User: How can a binder grip a site that mixes exposed aromatic rings, acidic side chains and bare backbone? The target is a non-heme iron oxygenase ferredoxin subunit from a Gemmatimonadaceae bacterium.

Target: MRTGAQSTEESFGPVAQLVDVPVGELIGVTRSDGERICLANVDGEILAVSDTCTHQDFSLCQGTLLPDAIIECAWHGARFSLHSGKALRPPAETPLPVYSVRVVDGAILVGGRKP

Starting binder: QSIRERLREIFRRYLEQLRRHSGPEEFEVYKELYRRYIEGGEELTEESAEEIERALRERGHEVLGRAIRRKLRRLLR

Expert: It has to cover the rings while giving the polar groups partners. In the starting design, our first lead, helix 1 lies against the target's Phe58, Gln62 and Trp75, while helix 4 reaches its Ala74, Glu72 and Glu25. All structures and binding effects here are predictions, so experiments might disagree.

User: What happens with serine in place of the binder's Arg20 and arginine in place of Leu64?

Expert: This candidate is predicted to impair binding severely. Arg20 forms a salt bridge with target Asp57, and Leu64 a backbone hydrogen bond with target Ala74. The candidate has no reliable placement, so neither mutation can be singled out.

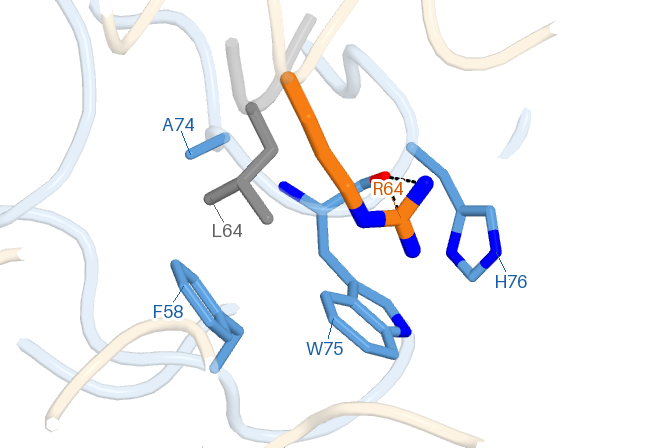
Arginine in place of Leu64, with the old side chain gray, the new orange, and target Phe58, Ala74 and Trp75 blue. These views use one predicted model apiece and draw its polar contacts as dashes; some don't hold up in repeat predictions, and the text doesn't count them.

User: And isoleucine in place of Tyr14, with valine in place of Ala67?

Expert: The pair is less likely to bind, by the model. Tyr14 rests against target Gln62 and hydrogen-bonds to its backbone, whereas isoleucine, shorter and without a hydroxyl, only grazes target Phe58. Valine keeps alanine's contact with target Ala74 but loses Gly63. Either change could be responsible.

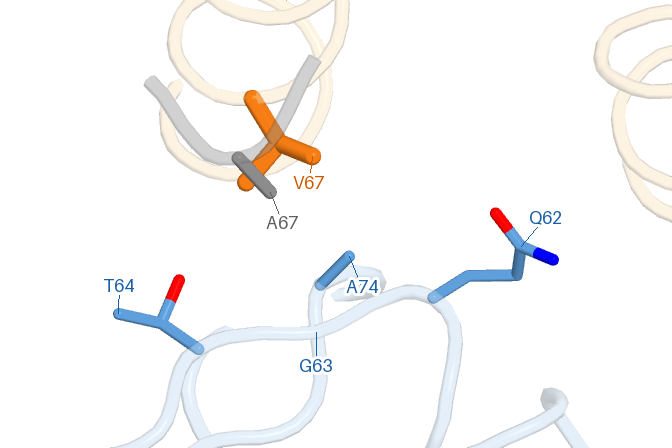
Valine in place of Ala67, near target Gly63 and Ala74.

User: What about methionine in place of Arg13?

Expert: It is predicted to impair binding. Arginine's backbone hydrogen bond to target Gln62 gives way to simple packing, and binder Arg74 loses its bond to target Gly24. Since methionine has the same backbone, a shift in seating may be the cause.

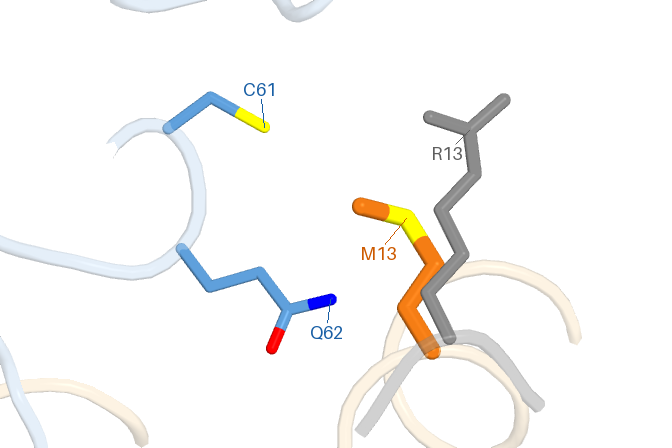
Methionine in place of Arg13, beside target Cys61 and Gln62.

User: Leucine in place of Phe11?

Expert: This is predicted to improve binding and becomes the current lead. Neither side chain at this helix 1 position steadily touches the target, and binder Leu18 and Lys71 actually lose contacts, so the interface does not explain the gain.

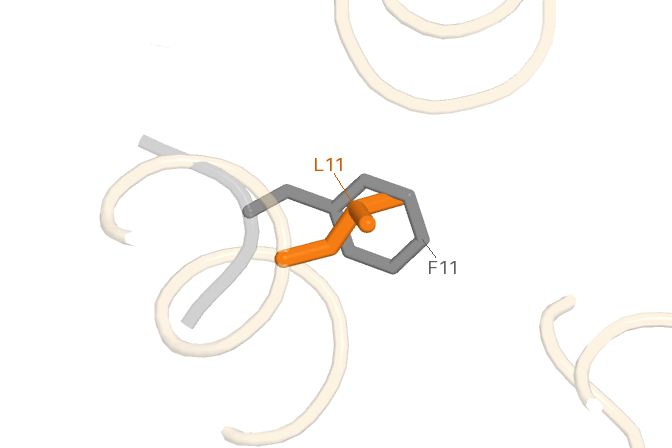
Leucine in place of Phe11, with no target residue close enough to show.

User: How does asparagine in place of Ala67 fare?

Expert: By the model, it is far less likely to bind. Alanine on helix 4 lightly brushes target Gln62, Thr64 and Ala74, while asparagine leaves no dependable bound structure. There is probably too little room for a larger, polar group.

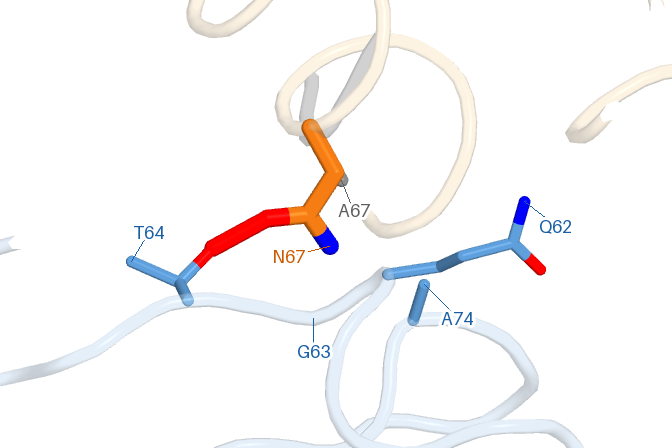
Asparagine in place of Ala67, near target Gln62, Thr64 and Ala74.

User: Isoleucine in place of Leu18, with glutamine in place of Arg74?

Expert: Together they are predicted to impair binding greatly. Leu18 sits against target Trp75 and Arg74 forms a salt bridge with target Glu25, but their replacements hardly reach those partners. Altered branching and lost charge may both contribute.

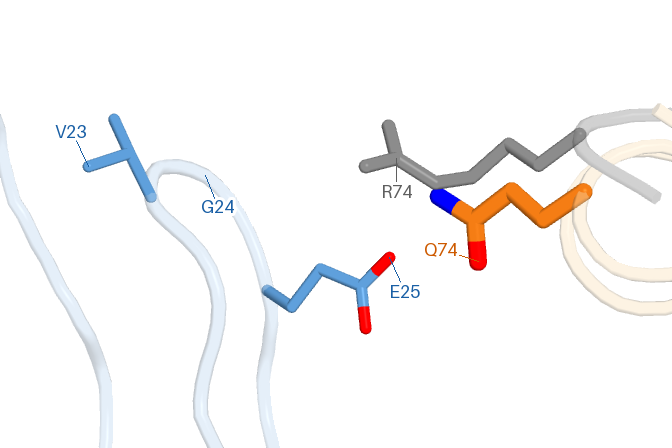
Glutamine in place of Arg74, by target Val23, Gly24 and Glu25.

User: What does lysine in place of Tyr14 do?

Expert: Binding becomes much less likely, by the model, and no clear pose emerges. Tyrosine supplies both packing and a hydrogen bond at target Gln62, a combination that a flexible, charged chain presumably cannot reproduce.

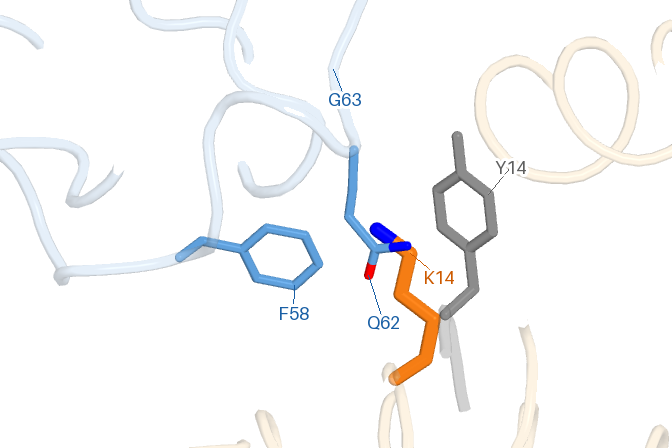
Lysine in place of Tyr14, overlaid on the lead's pose near target Phe58 and Gln62.

User: And leucine in place of Tyr14, with arginine in place of Gln17?

Expert: These are predicted to impair binding sharply, leaving the placement uncertain. Leucine cannot make tyrosine's hydrogen bond to target Gln62. Gln17 lies against target Phe58 and Ser59 and bonds to the latter's backbone, a fit that the longer arginine may spoil.

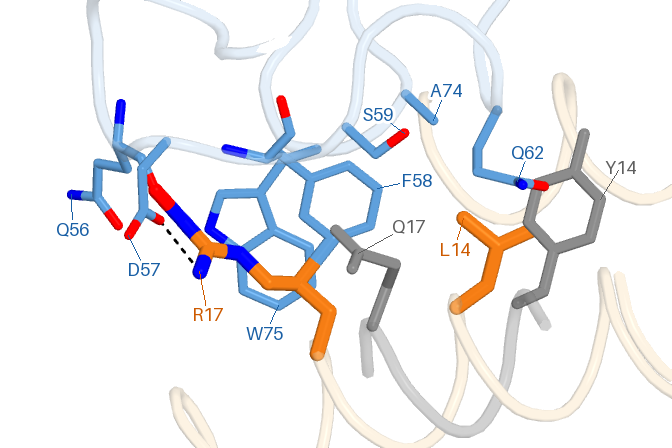
Leucine in place of Tyr14 and arginine in place of Gln17, near target Phe58, Ser59 and Gln62.

User: Glutamate in place of Gln17, plus isoleucine in place of Val63?

Expert: This candidate is more likely to bind, by the model, and both mutations join Leu11 in the current lead. Glutamate, shaped much like glutamine, preserves the contacts with target Phe58 and Ser59. Isoleucine on helix 4 keeps target Ala74 but loses Gly77. The contacts do not reveal which mutation helps.

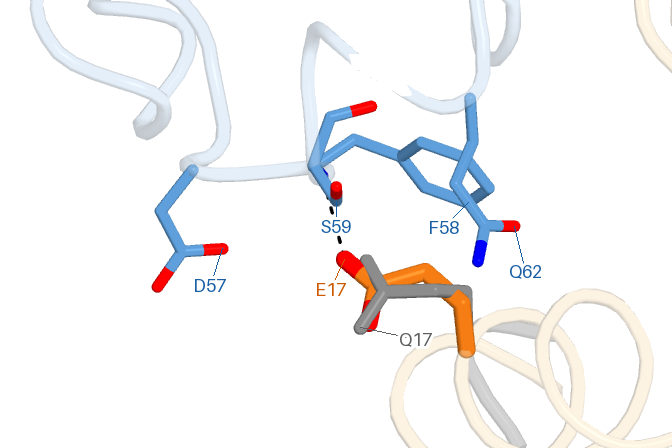
Glutamate in place of Gln17, beside target Phe58 and Ser59.

User: What about tryptophan in place of His61?

Expert: That is predicted to impair binding. Either ring at this loop position meets target Trp75, but with tryptophan, binder Leu64 loses its own contact there. The larger ring may displace its neighbour.

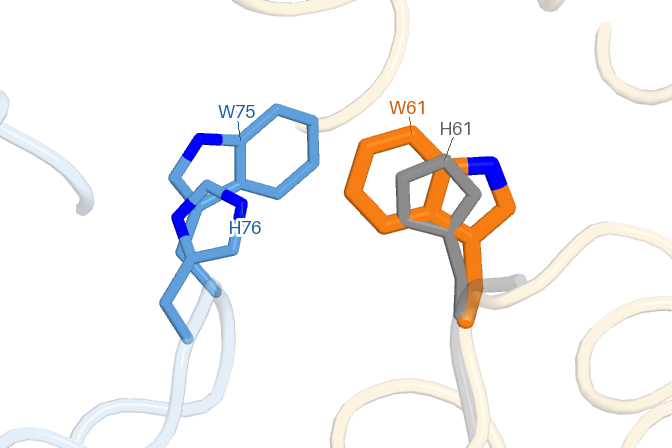
Tryptophan in place of His61, by target Trp75 and His76.

User: Histidine in place of Leu15, and alanine in place of Ser22?

Expert: The model makes this candidate less likely to bind. Neither original residue holds the target, nor does histidine, and alanine only skims target Trp75. Binder Leu64 leaves target Phe58 and Trp75, while binder Arg66 gains a salt bridge and Lys71 loses one. These mixed shifts offer no clear cause.

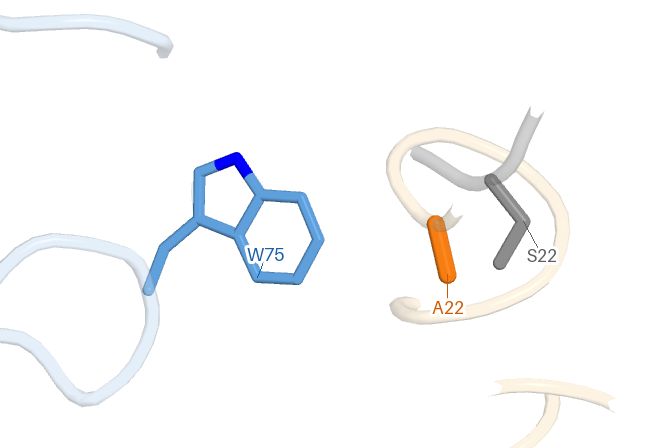
Alanine in place of Ser22, near target Trp75.

User: How about methionine in place of Ala67 with valine in place of Lys71?

Expert: They are predicted to impair binding heavily, with no trustworthy pose. In the current lead, Lys71 pairs with target Glu25 and bonds to the backbone of target Leu26. Valine's side chain can do neither, and methionine may crowd alanine's small space.

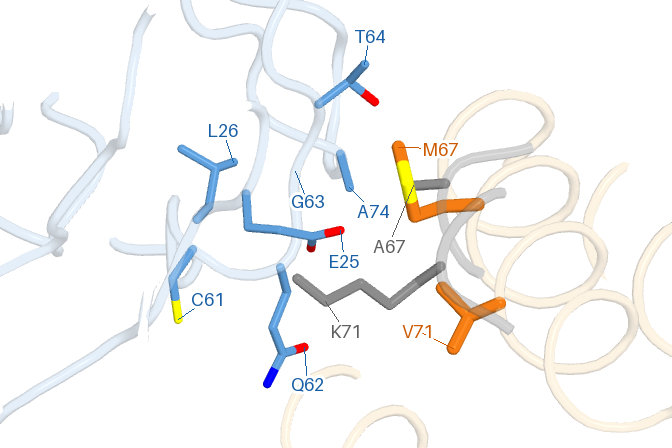
Methionine in place of Ala67 and valine in place of Lys71, near target Glu25, Leu26 and Gly63.

User: Arginine in place of Glu17, with isoleucine in place of Lys71?

Expert: This is far less likely to bind, by the model, which cannot place it reliably. Arginine reverses the charge beside target Phe58 and Ser59, and isoleucine removes the amine serving target Glu25 and Leu26. Their effects cannot be separated.

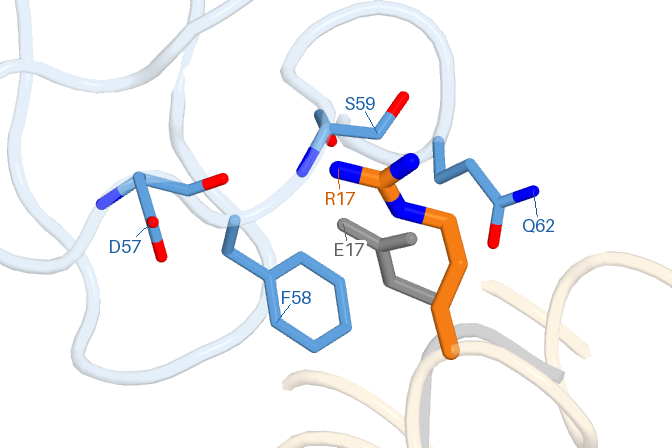
Arginine in place of Glu17, overlaid on the lead's pose by target Phe58 and Ser59.

User: Phenylalanine in place of Arg13, with arginine in place of Lys71?

Expert: The pair is predicted to impair binding severely, and no settled complex results. Position 71 stays positive, so charge facing target Glu25 seems insufficient. Arginine's broader tip may fit poorly, or phenylalanine may disturb Arg13's backbone bond to target Gln62.

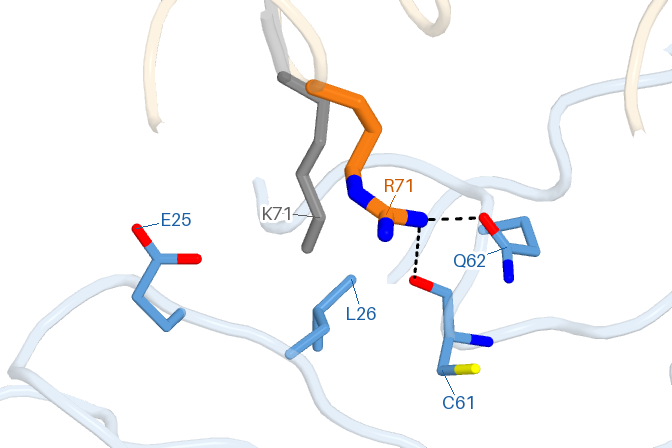
Arginine in place of Lys71, near target Glu25, Leu26 and Gln62.

User: And arginine in place of Glu17, with isoleucine in place of Ala67?

Expert: Binding is much less likely, by the model, and the new contacts are uncertain. Glutamate's fit against target Ser59 and alanine's close approach to target Ala74 could both suffer from added bulk.

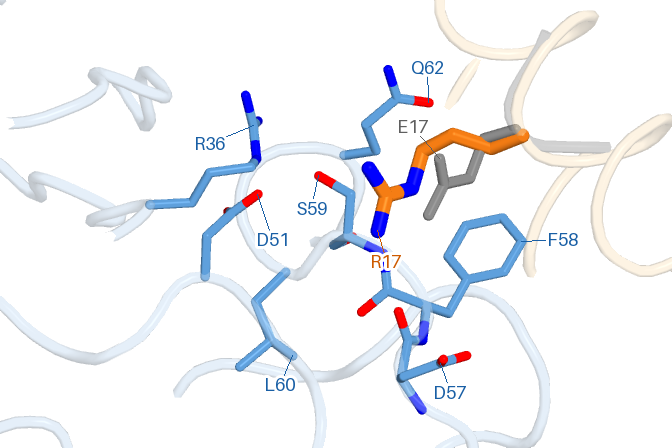
Arginine in place of Glu17, superimposed on the lead's pose near target Asp57, Phe58 and Ser59.

User: What of phenylalanine in place of both Tyr30 and Tyr34?

Expert: This is predicted to improve binding, and both mutations enter the current lead. Neither helix 2 tyrosine steadily touches the target, but Phe30 meets target Trp75, while Phe34 stays clear. Binder Leu18, Ile63 and Ala67 gain packing, though Leu64 loses some and Lys71 loses its salt bridge. Nonpolar cover for target Trp75 plausibly helps, but neither mutation is tested alone.

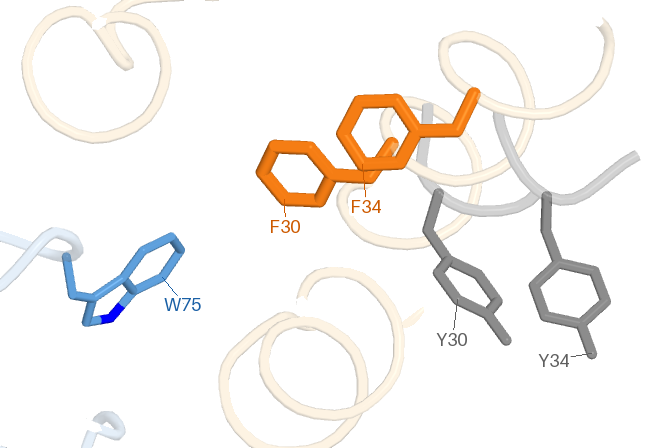
Phenylalanine in place of Tyr30 and Tyr34, with target Trp75.

User: Valine in place of Leu64, with asparagine in place of Lys71?

Expert: These are predicted to impair binding greatly. Valine retains the backbone bond to target Ala74 and adds packing there. Lys71 bonds to the backbones of target Leu26 and Cys61, whereas asparagine merely brushes target Gln62 and Gly63, so lost reach seems the likelier cause.

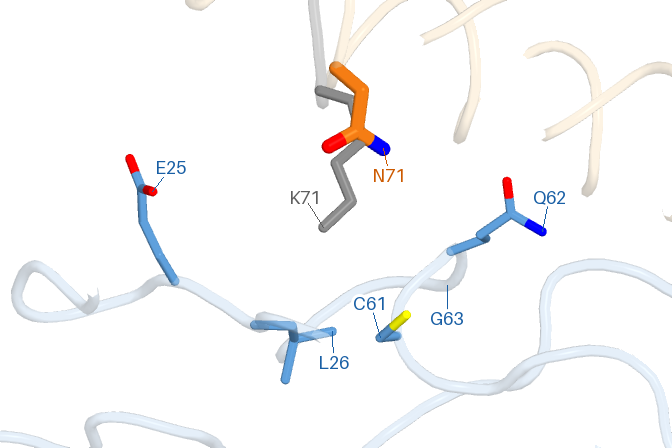
Asparagine in place of Lys71, near target Leu26, Cys61 and Gln62.

User: Which design comes out best overall?

Expert: The current lead, carrying Leu11, Glu17, Phe30, Phe34 and Ile63. By the model, it is far more likely to bind than the start, and its interface is confidently predicted.

Final binder: QSIRERLREILRRYLEELRRHSGPEEFEVFKELFRRYIEGGEELTEESAEEIERALRERGHEILGRAIRRKLRRLLR

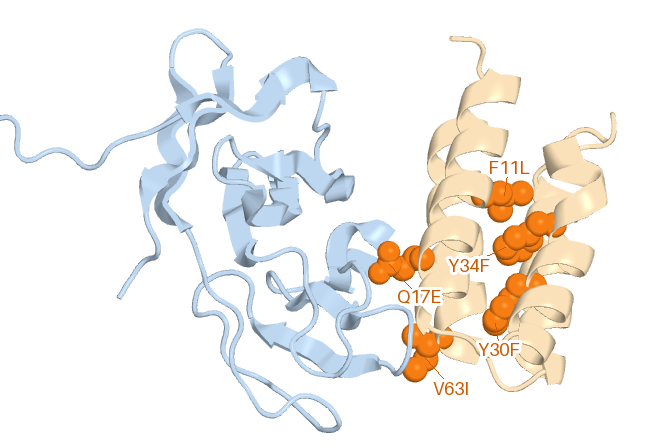
The whole complex, with the target pale blue, the binder pale orange and side chains changed from the start as orange spheres.

User: So what does this target want from a binder?

Expert: The predictions favor nonpolar or ring-shaped side chains around the target's Phe58 and Trp75, supplied by binder Leu18, His21, Phe30 and His61, with Ile63 against target Ala74. They also favor hydrogen bonds to the target's backbone: tyrosine at binder position 14 for Gln62, glutamate or glutamine at 17 for Ser59, the main chain at 64 for Ala74, and lysine at 71 for Leu26 and Cys61. Binder Arg66 and Arg74 answer the target's acidic Glu72 and Glu25.

They argue against enlarging binder Ala67, replacing Arg13 or Tyr14, or putting tryptophan at 61. Arginine at 17 and every replacement tried for Lys71 also fare badly, though always alongside another mutation. Positions off the interface deserve attention too, as the predicted gain from Leu11 shows.